# Side-chain swaps in a minibinder against a bacterial acyltransferase domain protein

The target was a phospholipid/glycerol acyltransferase domain-containing protein from bacteria.

Target sequence: MILTSNNLVYKAVYHGARAFAEVFSTLEVEGWENVPNGACIFASNHQSMLDPPLIGSCLPREISFIARRSLFDNPVFGAVIRSCHSIPVDRGEADIGAIRVALAALAQGRGLLIFPEGTRSADGVIGEAKAGAGLLACKSGAPVVPIHIRGARDVLPRGAFFPVGGARVRVRFGRALGPADYDPGEGVAGRTMEASRRILEAIKALPDSQDLGL

Starting binder sequence: PSEAEREHQREVRLYFFMFRKLFDYTLLMKSDVVEAYRNGELTEEEYRGDMRFLRAFMKFAANIAMGLLKDDPGAQRGMERMYQYHKALLNS

Computed backbone of the complex, before any changes:
């Protein structure tokens, strides 16, 4: 996998994430052929603070990320993640400024990673959808690539300072959804929440390929 | 060696493997910067800035590694030698 990038900060973070994943885990990537070449929304379940760099490191191009505004409070760390196209957002759904920046990134042909749950799962079980993912999808009309990530919690468990070696991490890219798949239609009450729910259901449908082997 | 010593040695080997990869990737990024400059895609000031960043990145990685190995001075010396080797290649 070769990253095409002129952004030296992004390349450094990308390769740092790759090295970390390869040393402290077995990283398996499936379905990358489903990733469109242009603008798209990558929609993933969320179980670990490592999810964004792990997923981003599976792609051959720069993408944008949504990040809590508080992560930008440290000027050095904030500058790094801003150089990696992180868009600050307040908790909740109604950050109009963040939505505009996200839509602009999509209009420029960039991929955008979002987590429809809005927060990390406490137990690894996919929770309820938040309307933000559906709002971005319905307003942009962009393809939505569902992603299921598993095993990232085992690399660096919540609260741990050091990684636990030997974790298996899988990133699976599913078939892209178009507006016909996710958008219930203009004028439908609850349109964006329903779109988010459909996207989350597509994510939930991905994990069954890893069999129950021995 | 004790089981605790075996576990520590395994941990040290994983750290060496990770930081070798980071240093190697820094040299790959240098190659890209050099090629971009040769192709006229960077001004001299942009080139100098990128090289300063790569040196800072490698040093930052080395500092993290030294912190992770602070209870093992022999491993620290080995990490320092690996860093100095890659630093020399970066500056060549």
């Amino acid at each position: 996998m070769i990253l095409t990038s002129n952004n030296l900060v992004y390349k450094a973070v990308y390769h740092g994430a790759r090295a970390f994943a390869e040393v402290f885990s077995t990283l398996e990537v499936e379905g990358w052929e489903n990733v469109p070449n242009g603008a798209c929304i990558f929609a993933s379940n969320h179980q670990s603070m490592l999810d964004p760099p792990l997923i981003g490191s599976c792609l051959p191009r720069e993408i944008s990320f949504i990040a809590r505004r508080s992560l930008f409070d440290n000027p050095v760390f904030g500058a790094v993640i801003r150089s990696c196209h992180s868009i600050p957002v307040d908790r909740g759904e109604a950050d109009i400024g963040a939505i505009r920046v996200a839509l602009a990134a999509l209009a420029q042909g960039r991929g955008l990673l979002i987590f429809p749950e809005g927060t990390r799962s406490a137990d690894g079980v996919i929770g309820e959808a938040k309307a933000g993912a559906g709002l971005l999808a319905c307003k942009s009309g962009a393809p939505v690539v569902p992603i299921h990530i598993r095993g990232a919690r085992d690399v660096l468990p919540r609260g741990a300072f050091f990684p636990v070696g030997g974790a298996r991490v899988r990133v699976r890219f599913g078939r892209a959804l178009g507006p016909a798949d996710y958008d219930p239609g203009e004028g439908v009450a609850g349109r964006t929440m329903e779109a988010s729910r459909r996207i989350l259901e597509a994510i939930k449908a991905l994990p069954d390929s890893q069999d129950l082997g021995l | 060696p004790s089981e605790a010593e075996r576990e520590h040695q395994r941990e040290v080997r994983l750290y060496f493997f990770m930081f070798r990869k980071l240093f190697d990737y820094t040299l790959l990024m240098k190659s890209d910067v050099v090629e971009a400059y040769r192709n006229g895609e960077l001004t001299e000031e942009e080139y100098r800035g990128d090289m300063r960043f790569l040196r800072a990145f490698m040093k930052f990685a080395a500092n993290i590694a030294m912190g992770l190995l602070k209870d093992d001075p022999g491993a620290q010396r080995g990490m320092e030698r690996m860093y100095q080797y890659h630093k020399a290649l970066l500056n060549s």

All structures and binding effects described here were predicted by computation, and none was measured in an experiment.

## 1. F to V at position 57

Swapping F to V at position 57, in the binder's second helix, lowered predicted affinity. The F57 ring had rested against target A12, and with valine the binder could not be placed reliably. The shorter side chain may have been unable to reach such a small target residue. The starting design remained the running best.

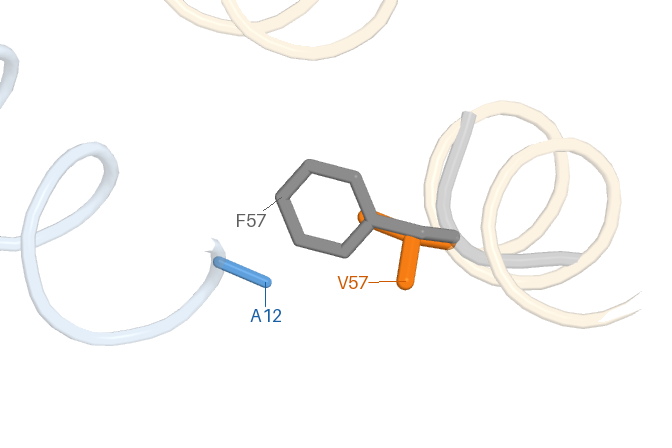
F to V at position 57, laid onto the earlier design's pose, with the old side chain gray, the new one orange and target A12 blue. In every panel, a dashed line is a polar contact in that particular model; only those that persist from model to model count as bonds in the text.

## 2. D to S at position 32

The candidate with D to S at position 32, in the binder's first helix, ranked lower and was dropped. D32 had formed a salt bridge with target K11. The variant's position on the target was uncertain, but serine carries no charge, so losing that ion pair was a likely cause.

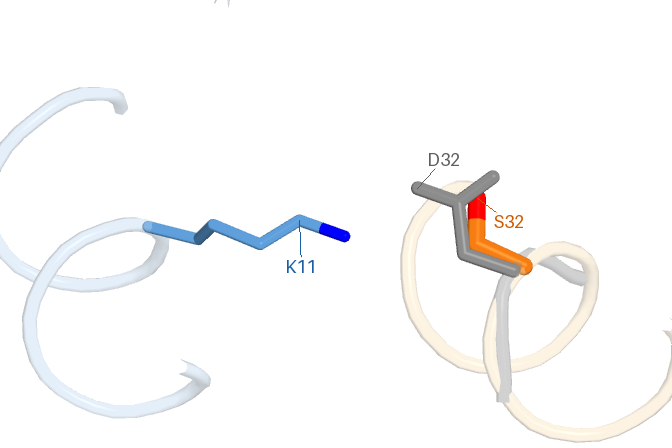
D to S at position 32 beside target K11, laid onto the earlier design's pose.

## 3. F to W at position 53

With F to W at position 53, the binder was predicted to bind worse. From the second helix, F53 had contacted target L8, V9 and A12. Tryptophan's larger double ring may have fitted this patch poorly, although no dependable model of the complex was available to show it. F53 was retained.

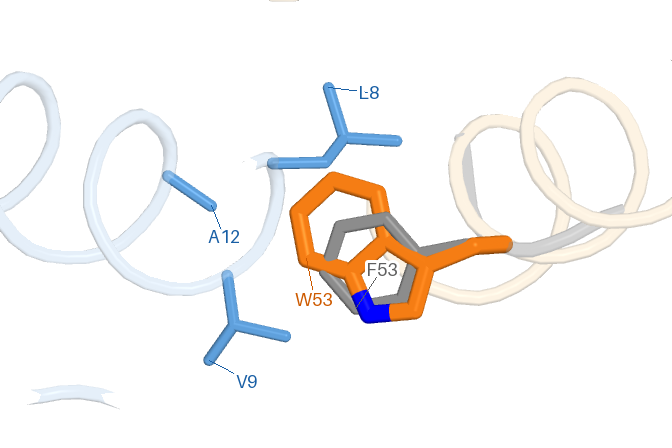
F to W at position 53 with target L8, V9 and A12, laid onto the earlier design's pose.

## 4. M to F at position 18

Computed binding went up sharply with M to F at position 18, in the first helix. M18 had lain against target F20, V23 and F24, and F18 kept these partners while adding A19. A broad, rigid ring probably covered this hydrophobic face of the target helix more fully than flexible methionine. The candidate became the running best.

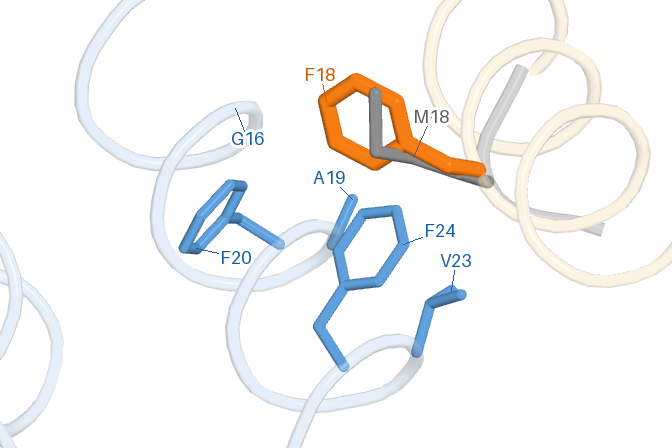
M to F at position 18 with target G16, A19, F20, V23 and F24.

## 5. R to F at position 10

The swap of R to F at position 10, early in the first helix, was predicted to be deleterious and was not kept. R10 had donated a hydrogen bond to the backbone of V164 in a target loop. Phenylalanine's side chain cannot make that bond and found no consistent partner, which probably explained the decline. A new contact between binder Y15 and target F162 evidently did not compensate.

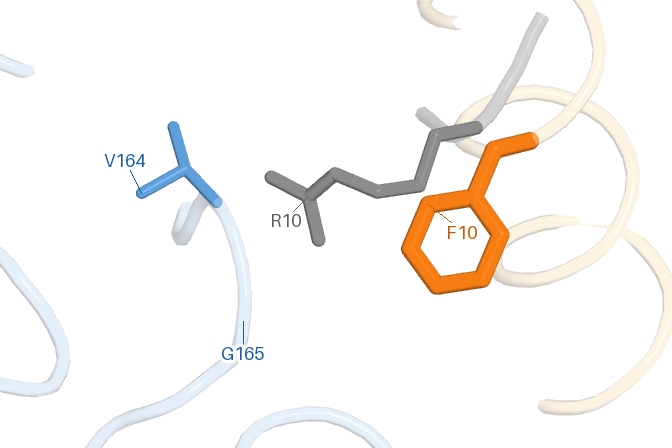
R to F at position 10 near target V164 and G165.

## 6. Y to D at position 25

Predicted affinity was about the same after Y to D at position 25, in the first helix. Both side chains sat against target H15, and binder Y15 gained a contact with target F162. That a short acid could stand in for tyrosine suggested the ring offered little net benefit. The running best was unchanged.

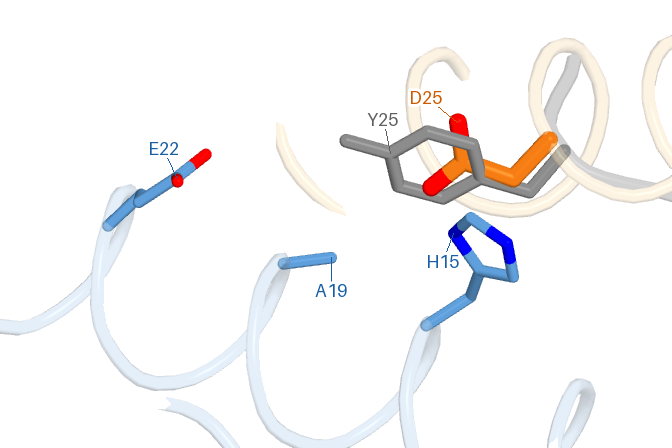
Y to D at position 25 with target H15, A19 and E22.

## 7. F to R at position 18

The candidate carrying F to R at position 18 ranked far lower than the running best. F18 had covered target A19, F20, V23 and F24, whereas the arginine variant had no trustworthy placement. Burying a charge against these nonpolar residues would presumably be costly, on top of losing the ring. F18 stayed.

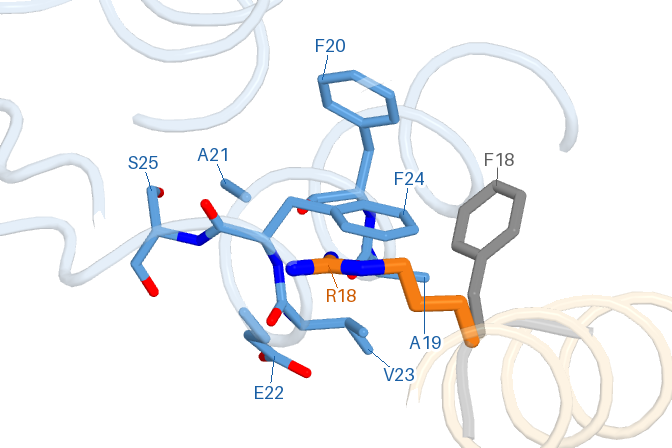
F to R at position 18 with target A19 through S25, laid onto the earlier design's pose.

## 8. F to Y at position 53

Computed binding went down with F to Y at position 53, and the swap was set aside. Y53 met target L8, V9 and A12 just as F53 had, and binder Y15 picked up target F162, so the contacts did not explain the result. One possibility was that the added hydroxyl was poorly accommodated in nonpolar surroundings.

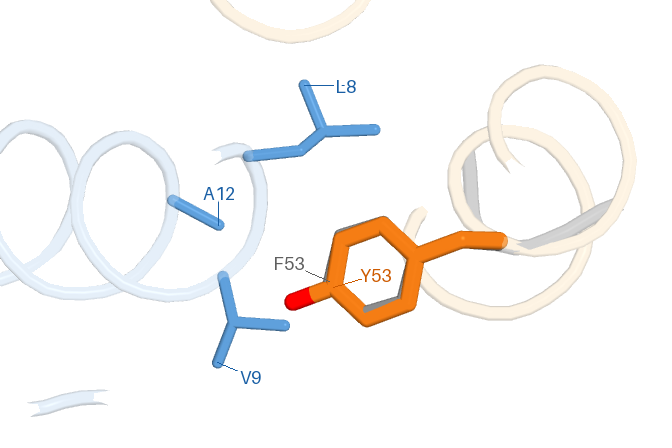
F to Y at position 53 beside target L8, V9 and A12.

## 9. F to P at position 18

After F to P at position 18, the binder was predicted to bind far worse. The ring's contacts with target A19, F20, V23 and F24 shrank to a glancing touch on V23, and the binder sat differently on the target. Proline offers little surface and lacks the backbone NH used in helical hydrogen bonding, so it may also have distorted the first helix. The candidate was dropped.

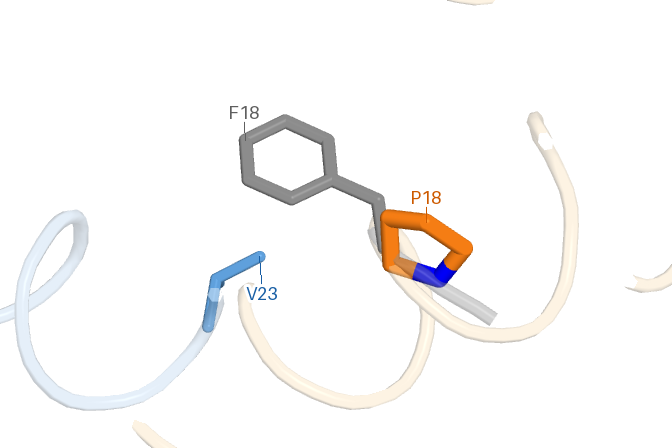
F to P at position 18 near target V23, with the old binder laid onto the new pose.

## 10. E to R at position 11

The swap of E to R at position 11, in the first helix, was predicted to be beneficial and joined F18 in the running best. Neither side chain held a consistent contact with the target, leaving the gain without a direct structural explanation. Removing a negative charge near the interface may have helped.

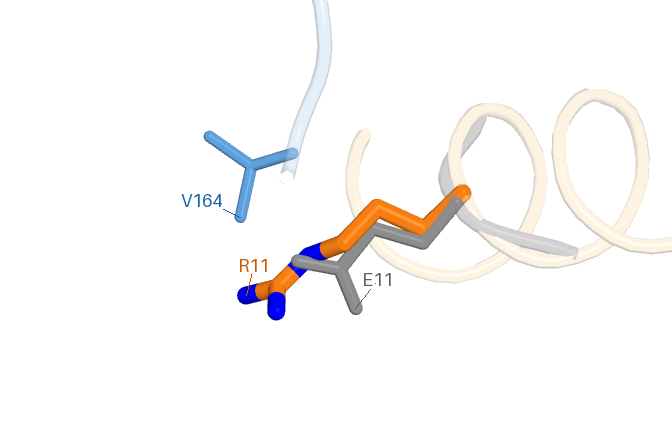
E to R at position 11 near target V164.

## 11. D to S at position 50

D to S at position 50, in the second helix, was predicted to be neutral. D50 had rested against target L8, which the smaller serine only grazed. Neither the charge nor that close contact seemed essential when the replacement was small and polar. The running best kept D50.

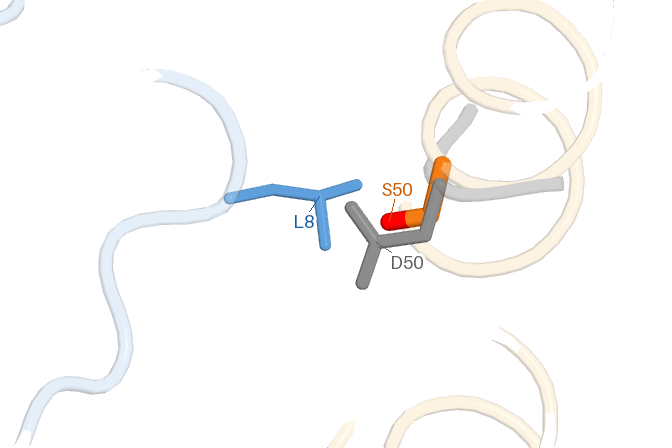
D to S at position 50 beside target L8.

## 12. Y to A at position 25

With Y to A at position 25, the candidate ranked higher and became the running best, carrying R11 and F18 forward. Alanine contacted target H15, as tyrosine had, so no new partner accounted for the gain. A compact methyl group may have fitted against the target helix more easily, and alanine also favors helix formation more than either tyrosine or aspartate.

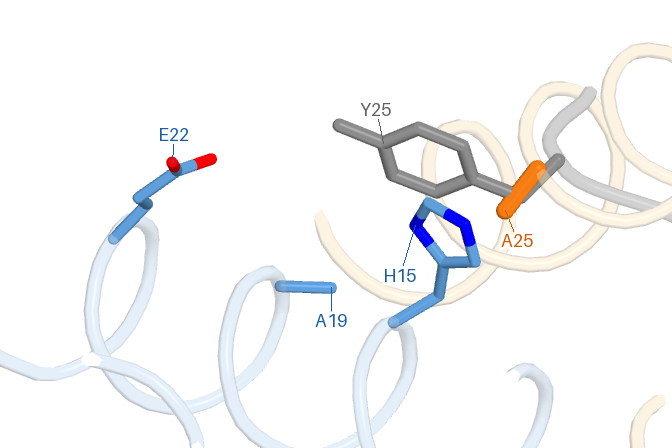
Y to A at position 25 with target H15, A19 and E22.

## 13. L to I at position 22

Computed binding held roughly level after L to I at position 22, in the first helix. Both isomers only brushed target H15, G16 and A19, suggesting that branching mattered little at this size. Binder F19 lost its contact with target F162 at no apparent cost. The swap was not carried forward.

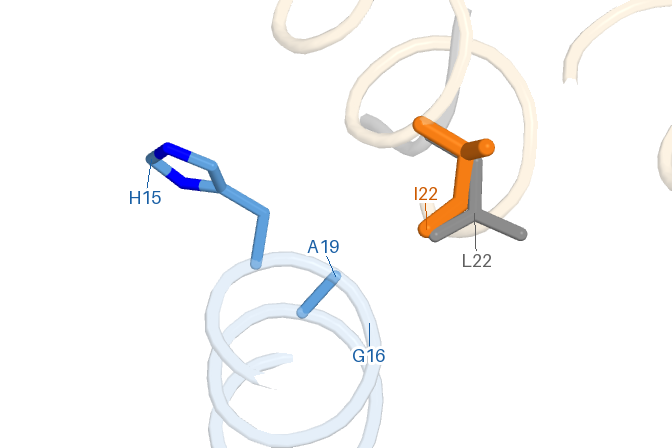
L to I at position 22 with target H15, G16 and A19.

## 14. F to Q at position 53

Predicted affinity was lower with F to Q at position 53. Glutamine still reached target L8 but gave up V9 and A12. Elsewhere, binder F19 parted from target F162, and binder L68 from target F161. Together with the tryptophan and tyrosine candidates, this pointed to a site suited to a nonpolar side chain of phenylalanine's size. F53 stayed in place.

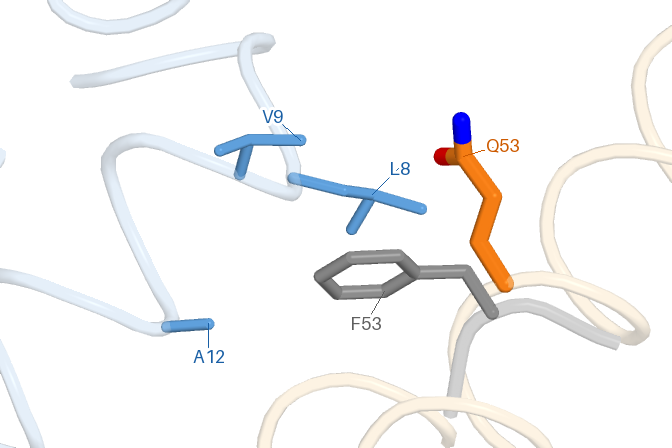
F to Q at position 53 with target L8, V9 and A12.

## 15. L to M at position 14

The candidate with L to M at position 14, in the first helix, ranked about level with the running best. Methionine preserved leucine's contacts with target V23 and F24 and extended to V164, while binder F19 lost target F162. Either hydrophobic side chain appeared adequate, and the longer reach brought no net gain. L14 was retained.

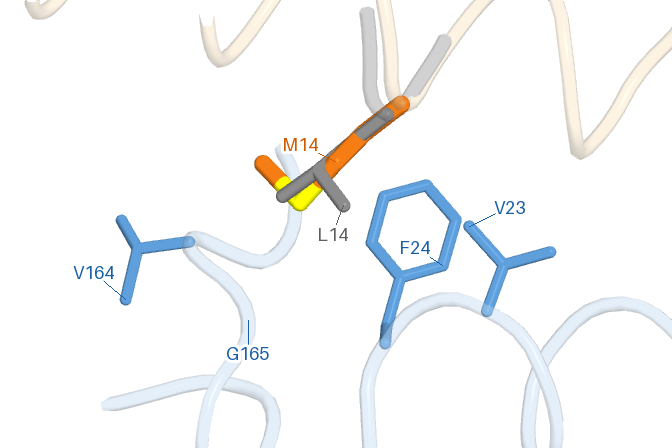
L to M at position 14 with target V23, F24, V164 and G165.

## 16. D to L at position 50

Computed binding went down steeply with D to L at position 50. D50 had lain against target L8, and although leucine might seem a natural partner there, the variant yielded no reliable bound arrangement. Since serine had been tolerated, added bulk or lost polarity was a likelier cause than lost charge. The swap was discarded.

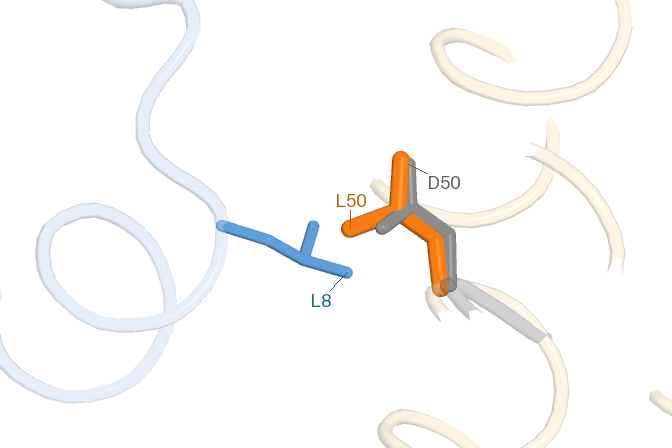
D to L at position 50 beside target L8, laid onto the earlier design's pose.

## 17. R to Q at position 11

Swapping R to Q at position 11 left predicted affinity essentially unchanged. In the running best, R11 had skimmed target V164. Q11 lightly touched both P163 and V164, and binder F19 lost its contact with target F162. This supported the idea that the earlier gain came from removing glutamate, with no particular need for a positive charge. R11 was kept.

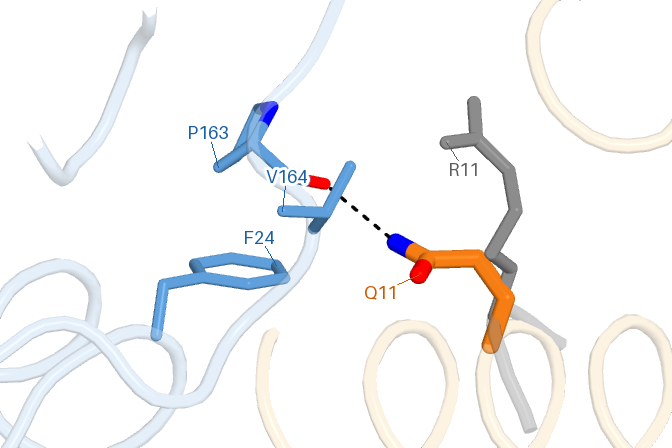
R to Q at position 11 with target F24, P163 and V164.

## 18. L to F at position 22

L to F at position 22 was predicted to be strongly deleterious. Leucine's light contacts with target H15, G16 and A19 gave way to a ring set directly against G16, and binder F19 lost target F162. Glycine lets a neighboring helix approach closely, so the bulky ring may have wedged the helices apart where leucine and isoleucine fitted. L22 remained.

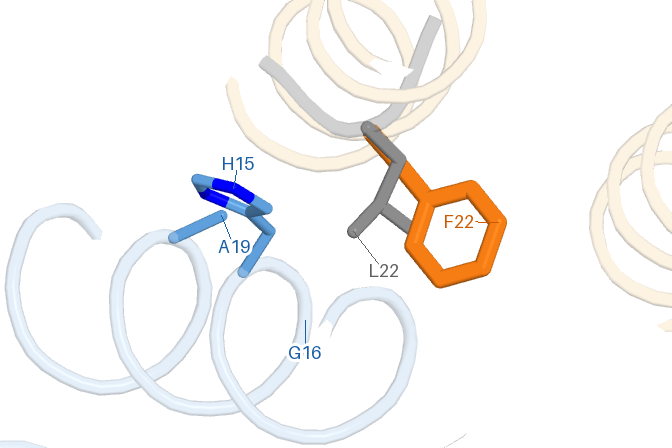
L to F at position 22 with target H15, G16 and A19.

## The resulting design

Candidate 12 was the best overall and ranked far higher than the start. It combined E to R at position 11, M to F at position 18 and Y to A at position 25, and its interface was predicted with confidence.

Final binder sequence: PSEAEREHQRRVRLYFFFFRKLFDATLLMKSDVVEAYRNGELTEEEYRGDMRFLRAFMKFAANIAMGLLKDDPGAQRGMERMYQYHKALLNS

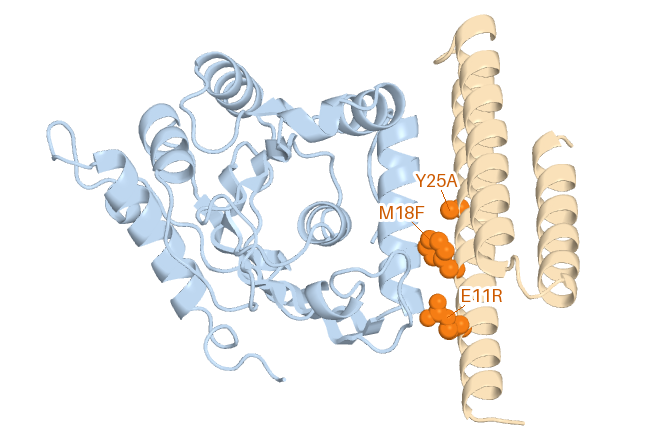
The whole final complex, with the target pale blue, the binder pale orange and the side chains that differ from the start shown as orange spheres.

## What this target wants from a binder

The predictions favored a hydrophobic surface shaped to the target's helical stretch from L8 to F24. At one end, binder F18 covered target A19, F20, V23 and F24 and reached F162, flanked by binder F17 and by leucine or methionine at position 14. At the other end, binder M29, V33, F53, L54 and F57 covered the patch around target L8 and A12. Phenylalanine was the best residue tried at binder positions 18, 53 and 57.

Between those patches, opposite target H15 and G16, the predictions preferred modest size, with alanine at binder position 25 and leucine or isoleucine at 22. Binder Y15, F19 and L68 met the target loop around F161 and F162, although the F19 contact appeared dispensable.

Polar contacts bordered this surface. The rankings favored keeping binder D32 paired with target K11, and binder R10 hydrogen bonded to the backbone of target V164. Binder K21 formed a salt bridge with target E22 but was never varied. Aspartate or serine suited binder position 50, and arginine or glutamine suited position 11.

The predictions argued most strongly against arginine or proline at binder position 18, phenylalanine at 22 and leucine at 50. They also disfavored glutamate at 11, valine at 57, and larger or more polar replacements for F53. Added hydrophobic bulk was predicted to help only where the target appeared to have room for it.